Biochemist: The target is an AAA family ATPase from Pseudomonas chlororaphis: MENIAQVINPDDYLETEFGREFTPERNKQAWALAYARLETELARAAAGARLYVVMGVQGAGKSRWVAENAERLGARAIVFDAALPARRHRQRLLALARQYAVPVIGVFVRASLEQALLRNARRALDKRVPEAALKSVFAMLEPPCEAEGFLRVESAGEGDLG

The starting minibinder is: NEEEMEEILREILSKFSKDQLEELREVLADKREEGDYSEEEKRFFEILAKILEEAMEKGGSSGGDEDFEYFIAQITNDDFFFV

This is the structural model for those sequences.
Amino acid sequence: MENIAQVINPDDYLETEFGREFTPERNKQAWALAYARLETELARAAAGARLYVVMGVQGAGKSRWVAENAERLGARAIVFDAALPARRHRQRLLALARQYAVPVIGVFVRASLEQALLRNARRALDKRVPEAALKSVFAMLEPPCEAEGFLRVESAGEGDLG
Amino acid sequence: NEEEMEEILREILSKFSKDQLEELREVLADKREEGDYSEEEKRFFEILAKILEEAMEKGGSSGGDEDFEYFIAQITNDDFFFV
Repeated sequence: MENIAQVINPDDYLETEFGREFTPERNKQAWALAYARLETELARAAAGARLYVVMGVQGAGKSRWVAENAERLGARAIVFDAALPARRHRQRLLALARQYAVPVIGVFVRASLEQALLRNARRALDKRVPEAALKSVFAMLEPPCEAEGFLRVESAGEGDLG
Repeated sequence: NEEEMEEILREILSKFSKDQLEELREVLADKREEGDYSEEEKRFFEILAKILEEAMEKGGSSGGDEDFEYFIAQITNDDFFFV
């Protein structure tokens, strides 16, 4: 029996024996697989389960937050880790969780553009996001709010530029 | 804030070629017809459209194909993002 939260990250489906490989077609498939897994986990969810949607620009520290919190959240929690900068990007996740009556908690991992760029530049080459893509996500960011359908929204983000 | 968004978008679009900017214009027009957007998204698209026209007037740049493909995909797809 698992003692930590289940973590779903679409980028995990982009891994190959040669590293992470991104193309638009592969990314579309990766998201389809991530949503299929999300639905499986939601269908299996125990009473009291929560879906945590961890959002923020690349380099903000989402993976770090997940690593630091998965044990605390426990085996009934499901974590979905993706940028999801705007309200429309979150709607499908929220609708699916509502279909299965699983409350959703938003976790918005904040970082300045400078911090995100610096941390992204330190990633392994195959995991590094092009700067224009990172900047476009940052430009699209809408802080999540309960009106979207989250049970609550938590902020994280240490501004770990230092 | 809105001024920071404008500066970021100007920087991004300044790297695109005229052909890429023309494609973005068409995609943005189509995308704006499709949906029921949040007020923030409507404002974002409005600002993007403004900055796009400014970039078109300047005649474009050499282009970065990878940067353009990622930008377009992120603007247009609901399920399409890097982590």

Structural biologist: All structures and binding changes here are computed predictions, not laboratory measurements.

Biochemist: Would F44E/E66L/Q74E hurt how this binder sticks to the target?

Structural biologist: Yes, it's predicted to hurt. Originally, binder F44 rests against target A139 and M140, binder E66 meets target P130, and binder Q74 hydrogen-bonds to target A133 and S136. The variant has no reliable placement. Charge beside a greasy patch is a plausible cause, but the substitutions can't be judged separately.

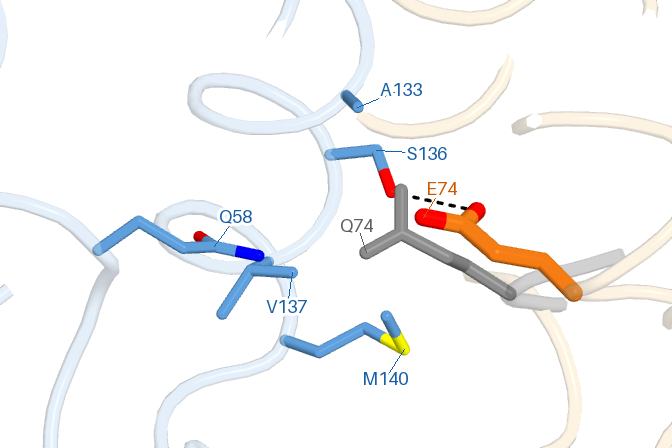
Q74E near target A133, S136 and M140, with the old side chain gray, the new one orange and target residues blue. Each close-up shows one of several predicted models, with close polar atoms joined by dashes; only those that persist from model to model count as bonds in the text.

Biochemist: Is the E41K variant an improvement over the starting design?

Structural biologist: No, it's a predicted step backward. Binder E41, in helix 3, forms a salt bridge with target R88, and with lysine the binding position becomes uncertain. Facing that arginine with a positive charge probably costs more than is gained by easing repulsion from target E142.

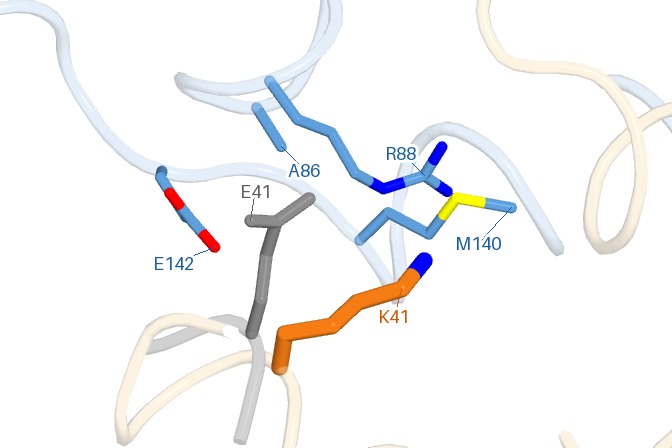
E41K with target A86, R88 and E142.

Biochemist: Is binding preserved in the E11G/F82A variant?

Structural biologist: Yes, essentially preserved in the prediction, so the starting sequence remains the working design. Binder position 11 loses its salt bridge to target K135. In the binder's tail, position 82 gives up target F22, Q58, V129, P130 and A133, touching only the target's A82. The contacts don't explain why such losses cost so little.

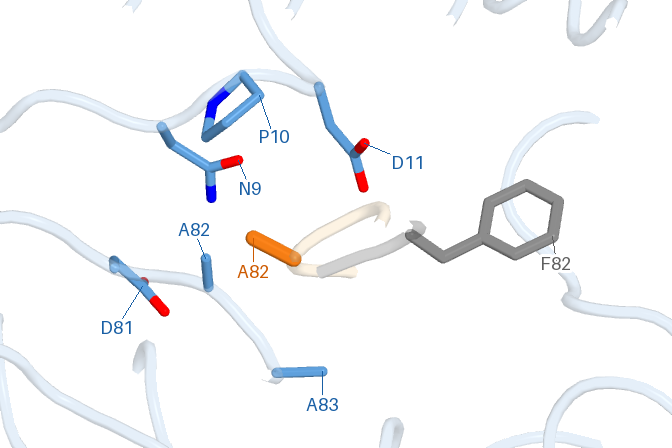
F82A near target D11, D81 and A82, with the old binder overlaid on the new pose.

Biochemist: Would G35E/D67Q hurt binding?

Structural biologist: No, likely no real effect, and neither is kept. Binder loop position 35 only grazes target R88 as glycine and finds no lasting partner as glutamate. In helix 4, binder Q67 stays against target A132 and adds a hydrogen bond to its backbone, without a predicted net gain.

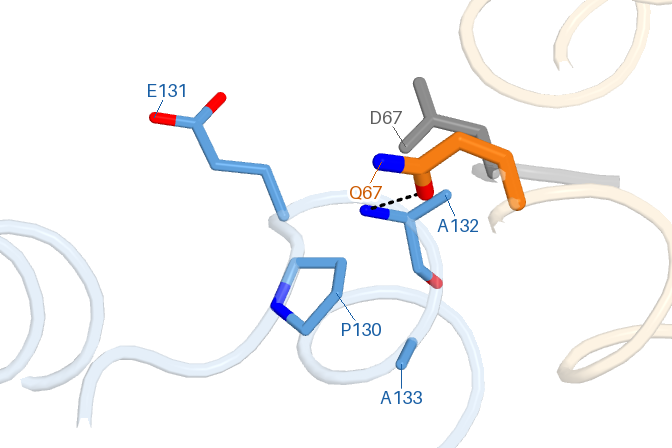
D67Q beside target P130, A132 and A133.

Biochemist: Does Y37L/F82R improve on the working design?

Structural biologist: No, it's predicted to be on par, so we leave it. Binder position 37 loses touch with target R88. Binder R82 still reaches target F22 and V129 and forms a salt bridge with target D11, but sits near the like-charged target R20. Gains and losses may cancel.

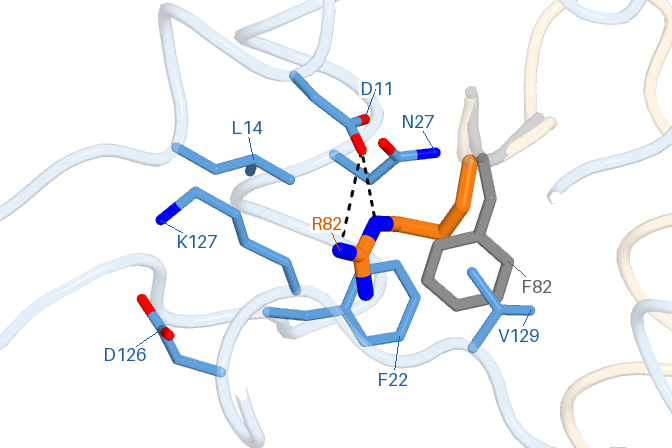
F82R among target D11, F22 and V129.

Biochemist: Does binding hold up with F81P?

Structural biologist: It's preserved and greatly improved in the prediction, making this the working design. Binder F81 lies against target P85 and H89, with a backbone hydrogen bond to target W31. Proline keeps that bond, adds one to target N27, and nestles against W31 and H89. Elsewhere, binder E41 gains hydrogen bonds to the backbone of target R87 and R88. Proline restricts backbone rotation, so it may hold the tail in a shape that fits.

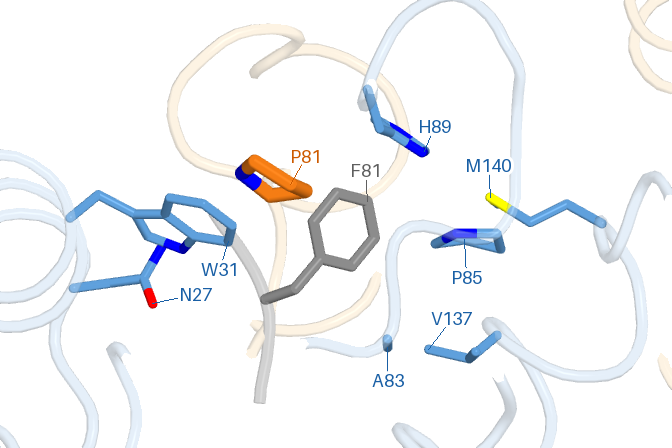
F81P with target N27, W31, P85 and H89.

Biochemist: Would M5R/I75L/F82Y weaken binding?

Structural biologist: No, it should help, actually, and all three carry forward. In helix 1, binder M5 only brushes target A139, whereas arginine hydrogen-bonds to its backbone, and binder L9 now touches A139 too. Binder L75 retains the backbone bond to target R88, and binder Y82 keeps phenylalanine's contacts with target F22, V129 and A133. The arginine is the most visible change, but it isn't tested alone.

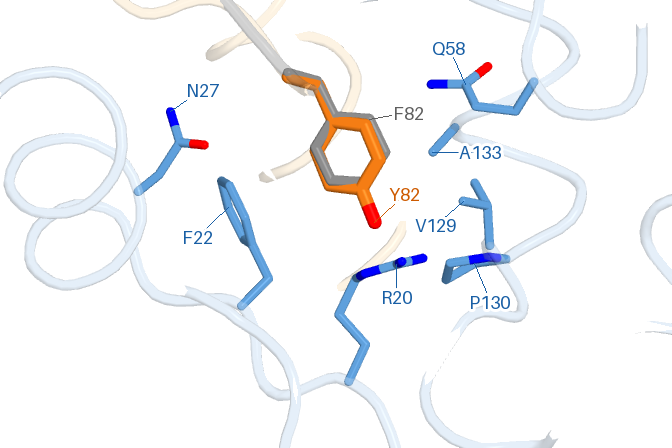
F82Y beside target F22, V129 and A133.

Biochemist: Is E11Y/I12W/D79R an improvement over the working design?

Structural biologist: No, it's a large predicted step backward, with no dependable binding arrangement. It removes the salt bridges from binder E11 to target K135 and from binder D79 to target R92. It also puts a bulky tryptophan where binder I12 fits against target K135 and S136. Charge repulsion and crowding could both contribute.

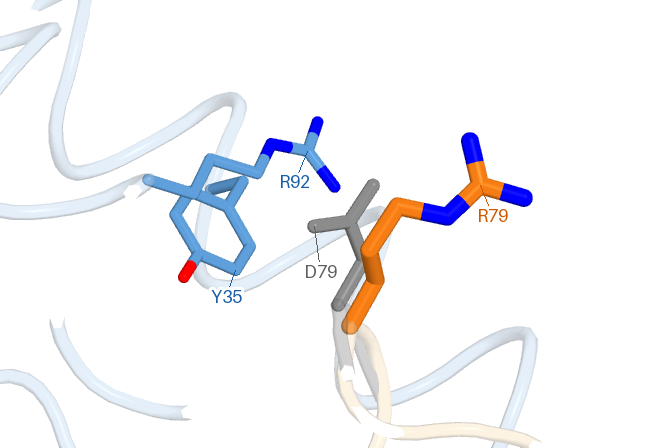
D79R with target Y35 and R92.

Biochemist: Is binding preserved with D78P?

Structural biologist: No, predicted binding is sharply reduced. Binder D78, in the tail, forms a salt bridge with target R88, while proline merely skims R88 and H89. Its binder neighbour D79 also loses its backbone bond to target Y35 and its close fit against R92. Proline here probably bends the tail unfavorably as well as removing a charge.

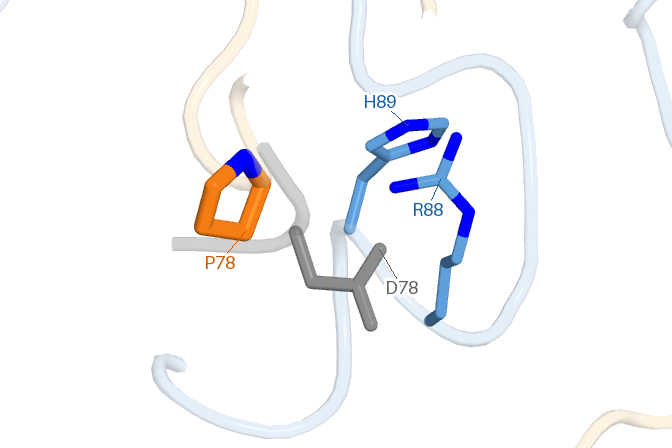
D78P beside target R88 and H89.

Biochemist: Would S38N/F71L hurt the interaction?

Structural biologist: Yes, it's predicted to hurt. Like serine, binder N38 touches target R87 and hydrogen-bonds to target E142. But binder F71, in helix 4, covers target S136 and M140, and leucine makes no persistent contact. That makes F71L the likelier cause, though this pair can't settle it.

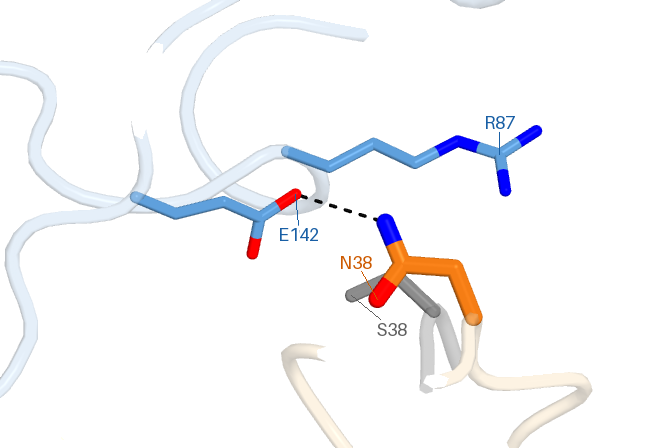
S38N with target R87 and E142.

Biochemist: Does P81M/Y82F improve on the working design?

Structural biologist: No, it's predicted to be much worse. Binder M81 hardly reaches target N27 and W31, where proline makes backbone hydrogen bonds. Binder F82 keeps target F22 and A133 and gains a backbone bond to Q58, but loses V129. Since phenylalanine is already at 82 when F81P helps so much, I suspect the missing proline.

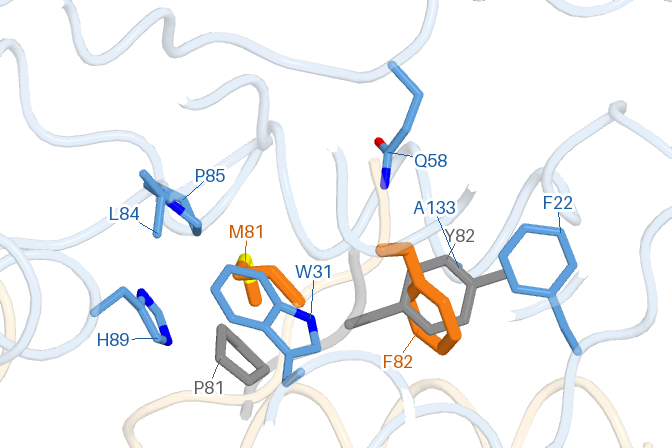
P81M/Y82F near target F22, W31, Q58 and H89.

Biochemist: Is binding preserved in the V83S variant?

Structural biologist: No, it's greatly reduced in the prediction. V83, the binder's last residue, tucks among target P10, D11, L14 and W31 and makes a backbone hydrogen bond with target A83. Serine instead hydrogen-bonds to target N9 and D11 and touches target A82. Those polar bonds apparently can't replace a snug hydrophobic fit.

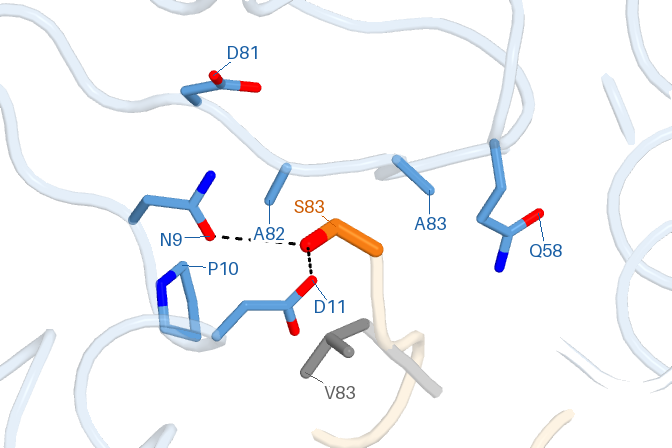
V83S among target N9, P10, D11 and A83.

Biochemist: Would Q74L/N77G hurt binding?

Structural biologist: No, it should help, and this becomes the working design. Binder Q74 sits against target P85, V137 and M140. Leucine contacts target S136, V137 and M140, keeping the backbone bonds to R88 and H89, while binder Y70 gains a hydrogen bond to target Q58. Binder position 77 stays marginal to the interface. Leucine plausibly suits this largely nonpolar patch, though glycine could also help the chain turn.

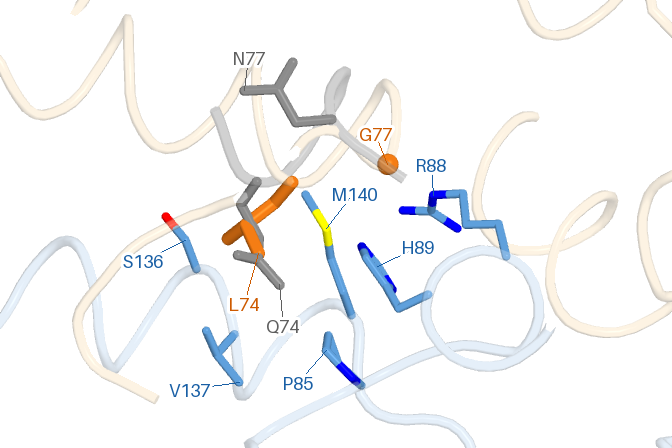
Q74L/N77G with target H89, S136, V137 and M140.

Biochemist: Is F71L by itself an improvement over the working design?

Structural biologist: No, it's a major predicted step backward. Binder F71 leans on target M140, whereas leucine loses it and scarcely reaches target S136. Binder V83 also loses a backbone bond to target K62. Hydrophobicity alone seems insufficient, and the ring's reach probably matters. That fits the S38N/F71L result.

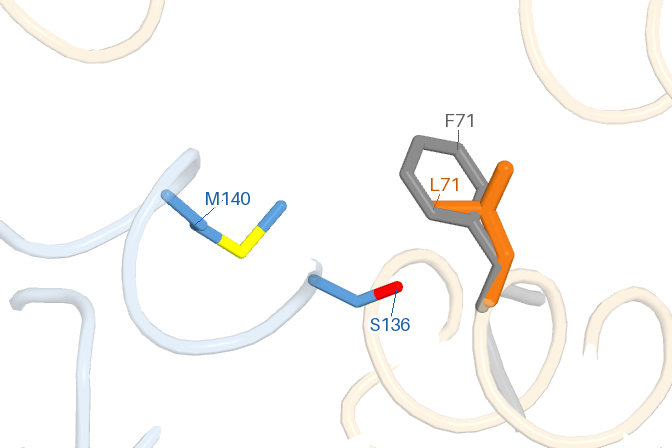
F71L beside target S136 and M140.

Biochemist: Does binding survive E11Y/L74E/V83F?

Structural biologist: No, it's predicted to fall steeply. Binder Y11 touches target K135 but cannot form the salt bridge. Binder E74 hydrogen-bonds to target S136, yet loses V137 and places a charge beside M140. Binder F83 makes a backbone bond with target A83 but abandons valine's contacts with target P10, D11, W31 and A82, perhaps because it is too large. The cost can't be divided among them.

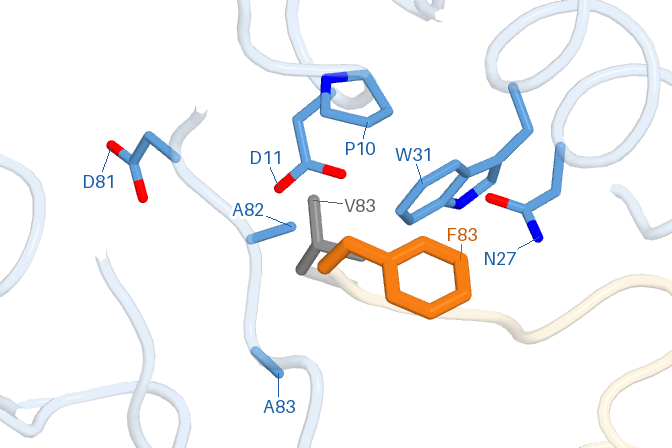
V83F near target P10, D11, W31 and A83.

Biochemist: Would E40Y/D79E/P81Q hurt how the binder sticks?

Structural biologist: Yes, it's expected to hurt. Binder Y40 removes a repulsion with target E142 and adds contact with P143. However, binder E79 only grazes target W31, which aspartate rests against. Binder Q81 touches W31 and makes a backbone bond to target N27, but gives up proline's contact with target F22. Losing tail rigidity is a possible explanation, though unproven in a triple substitution.

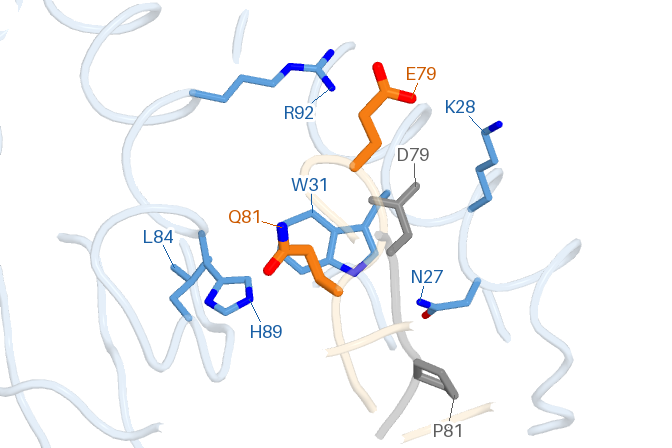
P81Q/D79E near target N27, W31 and R92, with the old binder overlaid on the new pose.

Biochemist: Which design comes out best overall?

Structural biologist: The one carrying M5R/Q74L/I75L/N77G/F81P/F82Y, whose interface is confidently modelled and whose predicted binding is far better than the start's: NEEEREEILREILSKFSKDQLEELREVLADKREEGDYSEEEKRFFEILAKILEEAMEKGGSSGGDEDFEYFIALLTGDDFPYV

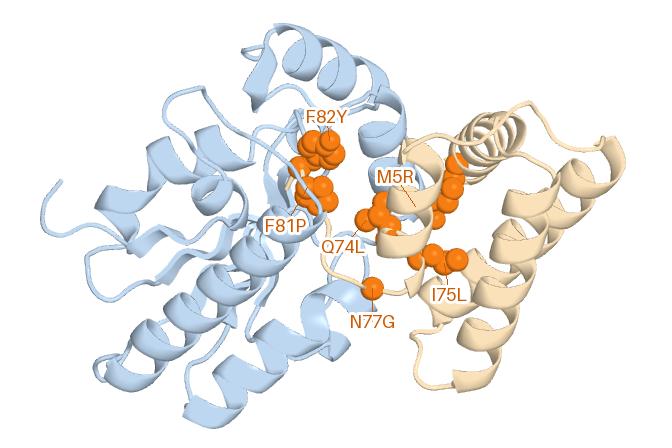
The final complex, with the target pale blue, the binder pale orange and side chains that differ from the start as orange spheres.

Biochemist: What does this target want from a binder?

Structural biologist: The predictions favor a well-shaped tail beside target F22, N27 and W31, with proline at binder position 81 and a compact hydrophobic valine at 83. Binder position 82 appears more tolerant. They also favor nonpolar cover for target V137 and M140: phenylalanine at binder 71 and, on evidence from combined substitutions, F44 and L74. Binder E41 should stay acidic opposite target R88, and R5 may help by bonding to the backbone of target A139.

They disfavor lysine at binder 41, leucine at 71, proline at 78 and serine at 83. Less certainly, they argue against glutamate at 74, phenylalanine at 83 and giving up the proline at 81.